# An antibody Fv against a DUF4286 domain-containing protein

Target sequence: MFLYNVTTIVEDAAAERWLKWMEEVHIPQVMGTGKFVSHRLLRVLDSPNEGVTYCAQYVAAQMADYLDYQEKFAPALQADVNKHFENQFVAFRTLMEYID

Starting antibody: VH: QVQLQQSGPRLVRPSQTLSLTCAISGDSVSSTSGVWSWIRQSPSRGLEWLGRTNYKNRWYNYYAVSVKSRITVNPDTSRNQFTLQLNSVTPEDTALYYCARIGGRIAHTYFLQYWGQGTLVTVSS VL: QSALTQPASVSGSPGQSITISCTGTSSDEGILEHLSWYQQHPDKAPKVLLYDVKKPPSGVSSRFSGSKSGNTASLTISGLQAEDQADYHCSSFIVPGTMVFGGGTKLTVL

Computed backbone of the complex, before any changes:
């Protein structure tokens, strides 16, 4: 299984709106692609960075599911984040494989 | 407008500590949007990020793995500056050293916009 | 052994377009998401040309453009001028708080 982790640093002024939009709109859209079997949304405590830091984590059963997501769905979904929150966040993406 | 002025010795002997200072004008070293970095440049390694300091609710430091055991970056709010301390230097630490600040805010853009003038430090006997 | 690989040198003639590449490691881990390009003339500090692959900061000429395809980012300089002769560096923030540079590319204008 594979963990697709999106760490996002959001400006303080936009954080409440971003969290609500993530929970109500964006995460349902990502899960609705059928490429991930589960998700978590986490807030990073004691972050050294300005703003509020969140992790959105999505679990893919197979590498092929993740690759298909990246090819077919990720561009439009990421563009939609920029459409709503341009210049108010930065995101860092890490793909990990479960060892246990 | 942010300006960075470097100072420090240009010759350091092997095994000693390299110490450089970056004085800041047009901003505060404790600004919550400021990330203050040291970078060095040599013909063999090109540009190499060494480490940074920033203030949020306390001071945070991050250092490159290659120098982590030898480096300290210290802010000084009373003089509005930050320093590089690199211990146990060898001739391979000979480089042009720069201080720098990000141009945007960490929450939406990352690039180094403000650079010091550079300090060529030679490590030799 | 940088995580970003650049050609050591490129050259072009005045008025032409040239492209400088910056390639991440084969493990596509998002290293190019926050890629920046810097220009450095002799004896001067680097100056940022582009951030986030293709966005120029204020005051940077539109002759500089950026793109990304697969695991390679490209800086294109159109209408090459003698003053474009410099070193060019790519860099990226690979996680919050850490930064890497490519090995640099020397551009010669013939």
């Amino acid at each position: 299984m594979f963990l697709y982790n999106v760490t996002t640093i959001v400006e303080d002024a936009a954080a409440e709106r971003w969290l609500k939009w993530m929970e109500e709109v964006h995460i349902p859209q990502v899960m609705g692609t059928g490429k991930f079997v589960s998700h978590r949304l986490l807030r990073v405590l004691d972050s050294p960075n300005e703003g509020v830091t969140y992790c959105a984590q999505y679990v893919a059963a197979q590498m092929a599911d993740y690759l298909d997501y990246q090819e077919k769905f990720a561009p439009a979904l990421q563009a939609d984040v920029n459409k709503h929150f341009e210049n108010q966040f930065v995101a860092f993406r890490t793909l990990m494989e479960y060892i246990d | 407008q942010v300006q960075l002025q470097q100072s420090g010795p240009r010759l350091v002997r092997p095994s000693q500590t390299l110490s450089l200072t970056c004085a800041i004008s047009g901003d505060s070293v404790s600004s919550t949007s400021g990330v203050w970095s040291w970078i060095r440049q040599s013909p063999s390694r090109g540009l190499e990020w060494l480490g940074r300091t920033n203030y949020k609710n306390r001071w945070y430091n991050y250092y490159a793995v290659s120098v982590k055991s030898r480096i300290t970056v210290n802010p000084d709010t009373s003089r509005n500056q930050f320093t590089l301390q690199l211990n146990s230097v060898t001739p391979e630490d000979t480089a042009l050293y720069y201080c720098a600040r990000i141009g945007g805010r960490i929450a939406h853009t990352y690039f180094l916009q403000y650079w010091g003038q550079g300090t060529l430090v030679t490590v030799s006997s | 052994q940088s995580a970003l690989t650049q050609p050591a040198s490129v050259s072009g003639s005045p008025g032409q377009s040239i492209t400088i590449s910056c390639t991440g490691t084969s493990s596509d881990e998002g290293i190019l998401e926050h890629l920046s390009w810097y220009q450095q003339h002799p004896d001067k500090a680097p100056k940022v040309l582009l951030y986030d692959v293709k966005k120029p900061p204020s005051g940077v000429s539109s002759r500089f453009s950026g793109s990304k395809s697969g695991n390679t980012a490209s800086l294109t300089i159109s209408g090459l001028q003698a003053e474009d002769q410099a070193d060019y560096h790519c860099s990226s923030f690979i996680v919050p708080g850490t930064m890497v540079f490519g090995g640099g590319t020397k551009l010669t204008v013939l």

The site on this DUF4286 domain-containing protein combines a loop, Asp46 to Gly51, with strands bearing hydrophobic Ile9, Val90 and Phe92. Asp46, Glu50 and Glu11 supply negative charge, and Arg93 positive charge.

All structures and binding effects here come from computation rather than measurement. Antibody residues are marked HC (heavy chain) or LC (light chain) and numbered sequentially along each chain; unmarked residues are the target's.

## The heavy-chain loops

Q: Is this binder improved by HC Y60V in CDR-H2?

A: It appears not; predicted binding worsens. The tyrosine hydrogen-bonds to target Asp46 and rests against Pro48. The variant cannot be placed reliably, so its contacts are unknown, but valine may be too short to replace an aromatic ring.

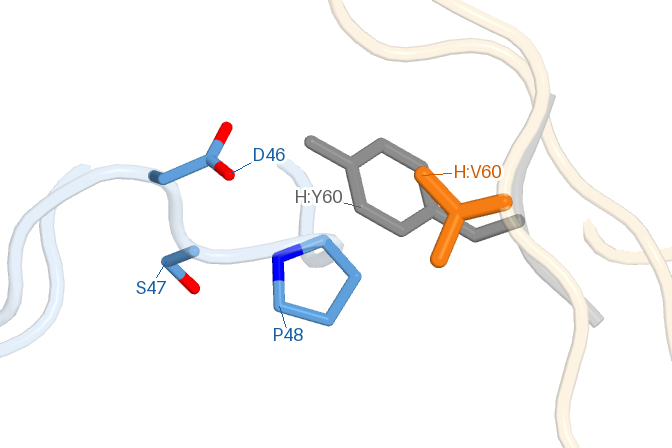
HC Y60V beside Asp46, Ser47 and Pro48, with the old side chain gray, the new one orange and target residues blue. Only one of the repeated predictions is pictured each time, with dashes for its possible hydrogen bonds; the description keeps to bonds found in a majority of the models.

Q: Is binding to the target diminished in the HC H108N variant?

A: No, it is predicted to be undiminished. This CDR-H3 histidine hydrogen-bonds to Glu11 and lies against Asn87 and Gln88, whereas asparagine makes no lasting contact. Those interactions seem to add little net benefit.

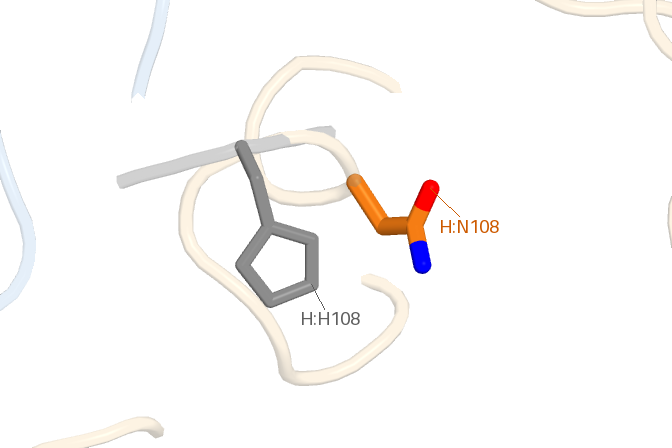
HC H108N, with the old binder laid onto the new pose and no target residue near enough to draw.

Q: Is binding to the target worse or better with HC R105N in CDR-H3?

A: Neither; the prediction is about unchanged. Asparagine gives up the arginine's salt bridge to Glu50, while HC Ile106 picks up contact with Val10. The bridge appears dispensable, and the starting design remains the running best.

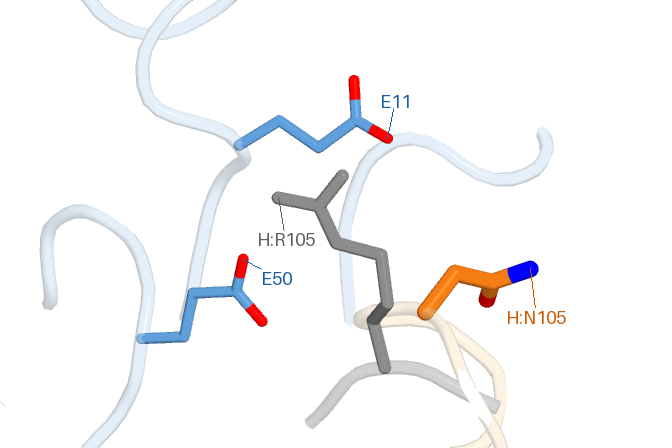
HC R105N with target Glu11 and Glu50.

## CDR-L3 and the heavy-chain contacts

Q: Do LC V95N and LC G97Y together improve complementarity with the target?

A: Yes, modelled binding improves greatly, and both replacements are carried forward. LC position 95 only grazes Phe92 before and after. Where glycine has no stable contact, LC Tyr97 lies against Pro48 and Asn49. HC Lys56 also gains a hydrogen bond to Ser47, HC Tyr110 gains one to Asn49, and HC Tyr60 settles against Asp46. The added ring plausibly helps enclose the target loop, although neither replacement is tested alone.

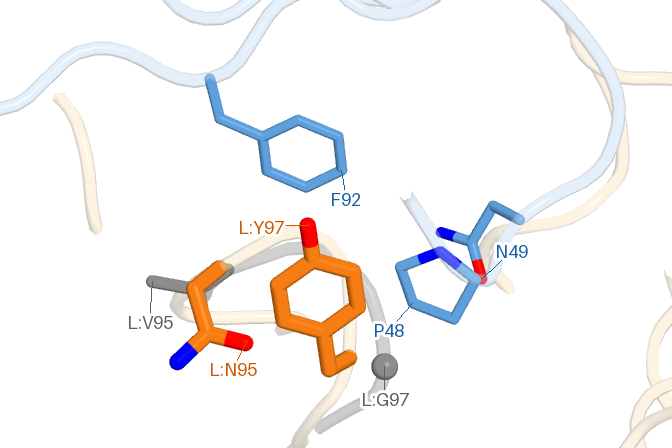
LC G97Y and LC V95N with target Pro48, Asn49 and Phe92.

Q: Is the variant with HC K56V in CDR-H2 and HC I106F in CDR-H3 likely to gain or lose affinity?

A: It is predicted to lose affinity. Lysine hydrogen-bonds to the backbone of Ser47, Asn49 and Gly51; valine cannot, and merely touches Asn49. Phenylalanine keeps the isoleucine's contacts with Ile9, Glu11 and Phe89, trading Val90 for Val10 and Gln88. Elsewhere, bonds form to Glu50 and break at Asn49. Losing the lysine's hold is a plausible cause, but either replacement could contribute.

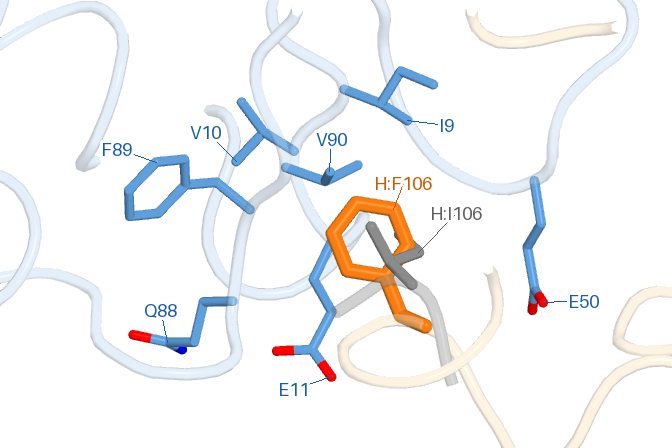
HC I106F with target Ile9, Val10, Glu11, Glu50, Gln88, Phe89 and Val90.

Q: Does the variant with HC I106R and LC P96I retain less affinity than the running best?

A: Yes, it is expected to retain less. Arginine keeps contact with Glu11 but leaves Ile9, Phe89 and Val90, a hydrophobic patch ill suited to charge. The new CDR-L3 isoleucine preserves proline's contacts with Ile9 and Phe92 and its backbone hydrogen bond to Asn49. However, LC Tyr97 leaves Asn49 and HC Lys56 loses a bond to Ser47. The cost cannot be divided between the replacements.

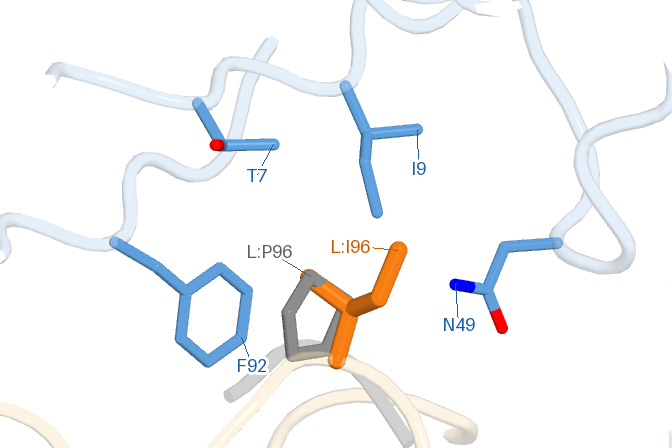
LC P96I with target Thr7, Ile9, Asn49 and Phe92.

## Around Glu50 and Phe92

Q: Is this binder improved by HC T32A in CDR-H1?

A: It appears not; predicted binding hardly changes. Threonine and alanine both just brush Glu50, so the lost hydroxyl probably does little here. The running best keeps threonine.

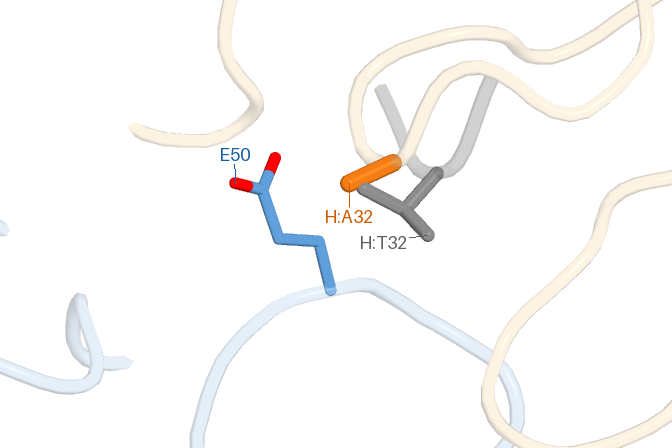
HC T32A with target Glu50.

Q: Is binding diminished in the variant with HC R105G and LC N95D?

A: No, computed binding is undiminished, though the pair is not kept. Neither arginine nor glycine holds a target contact in this background, and aspartate skims Phe92 as asparagine does. HC Lys56 loses a hydrogen bond to Ser47 at no evident cost.

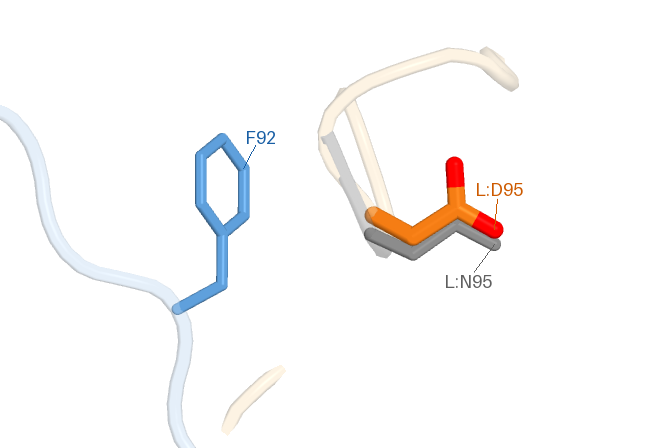
LC N95D with target Phe92.

Q: Is binding to the target worse or better with LC P96V?

A: Worse, by prediction. Valine keeps proline's contacts with Ile9, Phe92 and Asn49, so these do not explain the loss. Elsewhere, HC His108 gains contact with Asn87, but HC Tyr110 and LC Tyr97 release Asn49, and HC Lys56 loses a bond to Ser47. Proline's rigid backbone may hold CDR-L3 in a shape that neither valine nor isoleucine maintains.

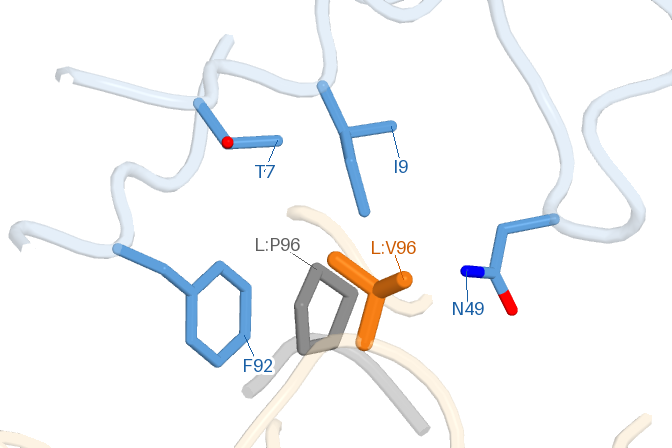
LC P96V with target Thr7, Ile9, Asn49 and Phe92.

## CDR-L1 and the CDR3 loops

Q: Does LC E29V in CDR-L1 improve complementarity at the interface?

A: Yes, predicted binding improves, and the valine joins the running best. Glutamate scarcely reaches Gln70, whereas valine nestles against Thr94 and Leu95 on a target strand. HC Ile106 also gains contact with Glu50. A compact nonpolar group probably suits this strand better than a carboxylate, which is costly to remove from water.

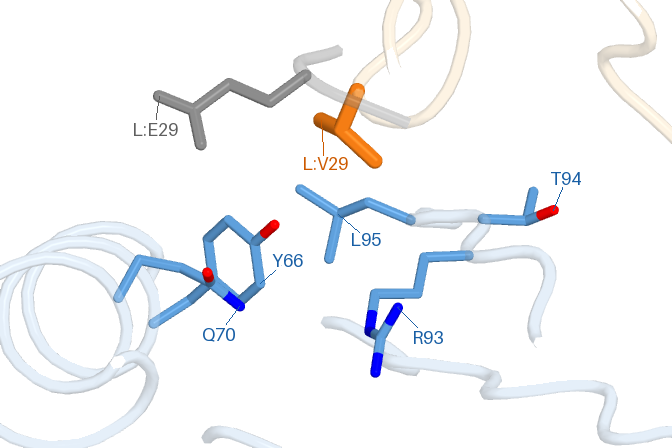
LC E29V with target Tyr66, Gln70, Arg93, Thr94 and Leu95.

Q: Is the CDR-H3 variant with HC R105G and HC T109R likely to gain or lose affinity?

A: It is predicted to gain affinity, and both replacements are kept. Glycine removes the salt bridge that HC Arg105 makes to Glu11 in the running best. HC Arg109 bridges to Glu50, where threonine has no lasting contact, and HC Ile106 shifts from Glu50 to Gln88. The positive charge may be better placed at HC position 109, but this step does not separate that from glycine's added flexibility.

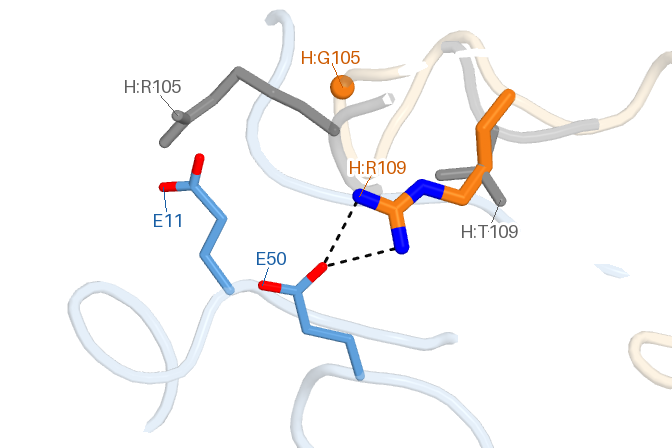
HC R105G and HC T109R with target Glu11 and Glu50.

Q: Does the variant with LC D28W in CDR-L1 and LC N95F in CDR-L3 retain less affinity than the running best?

A: Yes, it is computed to retain far less. Aspartate lightly touches Arg93, while tryptophan finds no steady partner. Phenylalanine presses on Thr7 and Phe92, where asparagine only grazes Phe92. Despite added packing on the strands, CDR-H2 loses hydrogen bonds to Asn49 and Ser47 and packing against Asp46. The extra bulk may shift the antibody away from the target loop, though neither replacement can be singled out.

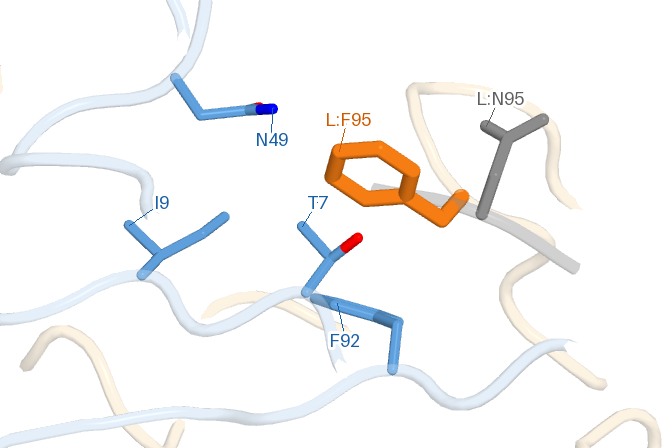
LC N95F with target Thr7, Ile9, Asn49 and Phe92.

## CDR-H2 and CDR-H3 side chains

Q: Is this binder improved by HC Y60W?

A: It appears not; modelled binding stays about level, and tyrosine remains. Tryptophan still covers Asp46 and Pro48 but lacks the hydrogen bond to Asp46. Taken with the valine result, this suggests that the aromatic surface matters more than the hydroxyl.

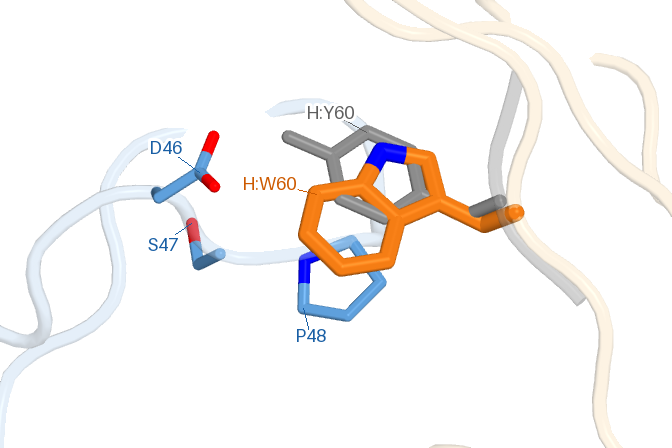
HC Y60W with target Asp46, Ser47 and Pro48.

Q: Is binding to the target diminished in the HC I106L variant?

A: Yes, it is predicted to be diminished. Isoleucine fits against Ile9, Glu11 and Gln88, while leucine only skims Glu11 and Glu50. HC Ala107 and HC His108 also lose contact with Asn87. Since the two side chains are isomers, the position of the branch probably determines the fit.

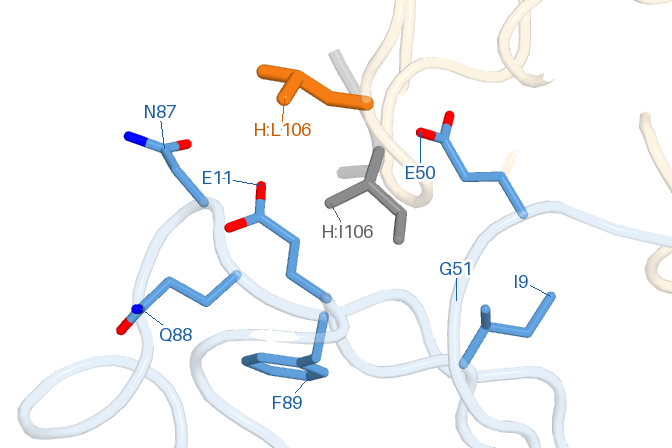
HC I106L with target Ile9, Glu11, Glu50, Gly51, Asn87, Gln88 and Phe89.

Q: Is binding to the target worse or better with HC Q113A?

A: Neither; it is expected to stay about the same. Neither side chain engages the target from this CDR-H3 position, so trimming it plausibly matters little. Glutamine stays.

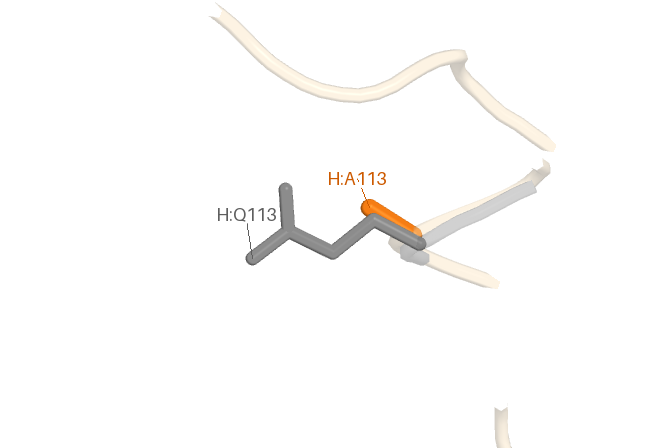
HC Q113A, with no target residue near enough to draw.

Q: Do HC A107L and LC N95D together improve complementarity with the target?

A: No, computed binding worsens. Leucine touches Asn87 as alanine does, and LC position 95 still grazes Phe92. HC His108 loses its hydrogen bond to Asn87, although HC Arg109 adds contact with Glu50. Because LC N95D is tolerated in an earlier pairing, the bulkier leucine is the likelier cause, but it is not tested alone.

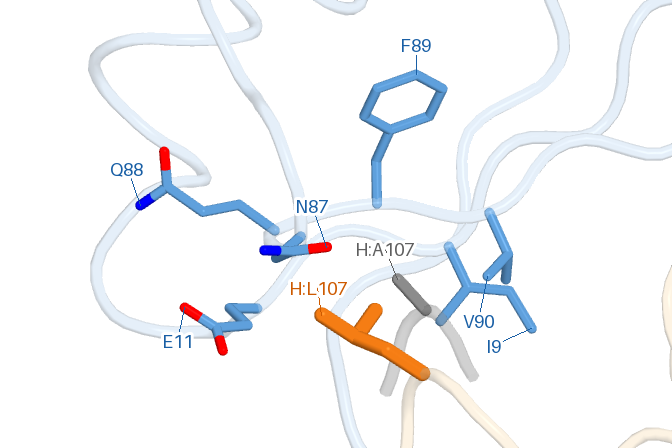
HC A107L with target Ile9, Glu11, Asn87, Gln88, Phe89 and Val90.

## The whole interface

The best design overall carries HC R105G, HC T109R, LC E29V, LC V95N and LC G97Y. It is predicted to bind far better than the start, with a confidently modelled interface.

Final antibody: VH: QVQLQQSGPRLVRPSQTLSLTCAISGDSVSSTSGVWSWIRQSPSRGLEWLGRTNYKNRWYNYYAVSVKSRITVNPDTSRNQFTLQLNSVTPEDTALYYCARIGGGIAHRYFLQYWGQGTLVTVSS VL: QSALTQPASVSGSPGQSITISCTGTSSDVGILEHLSWYQQHPDKAPKVLLYDVKKPPSGVSSRFSGSKSGNTASLTISGLQAEDQADYHCSSFINPYTMVFGGGTKLTVL

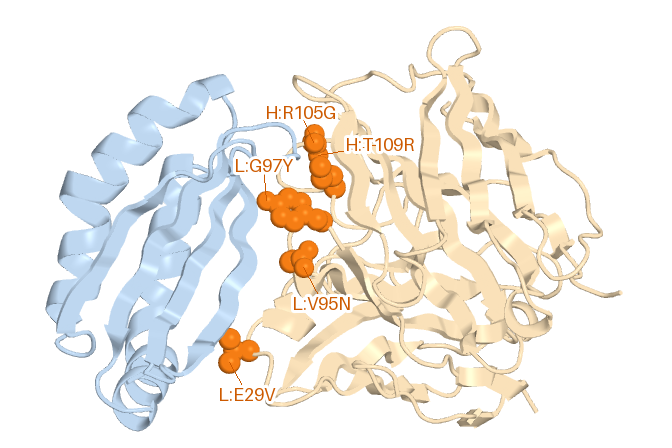
The final complex, with the target pale blue, the binder pale orange and side chains that differ from the start as orange spheres.

The predictions favor a binder that encloses the target's Asp46 to Gly51 loop. That means aromatic rings at HC 60 and LC 97 against Pro48, lysine at HC 56 for backbone hydrogen bonds, and arginines at HC 58 and HC 109 facing Asp46 and Glu50. HC Tyr110 links this loop to Val90 and Phe92.

Along the strands, they favor compact nonpolar side chains of particular shape: isoleucine at HC 106, proline at LC 96 and valine at LC 29, with LC Glu33 pairing with Arg93. HC 32, 105, 108 and 113 tolerate the smaller residues tried.

The predictions argue against swapping the ring at HC 60 for valine, or replacing HC Ile106 or LC Pro96 even with similar hydrophobic residues. Less certainly, since the evidence comes from paired replacements, they also disfavor removing HC Lys56 or adding bulk at HC 107, LC 28 and LC 95. Extra packing on the strands appears a poor trade when it loosens the hold on the target loop.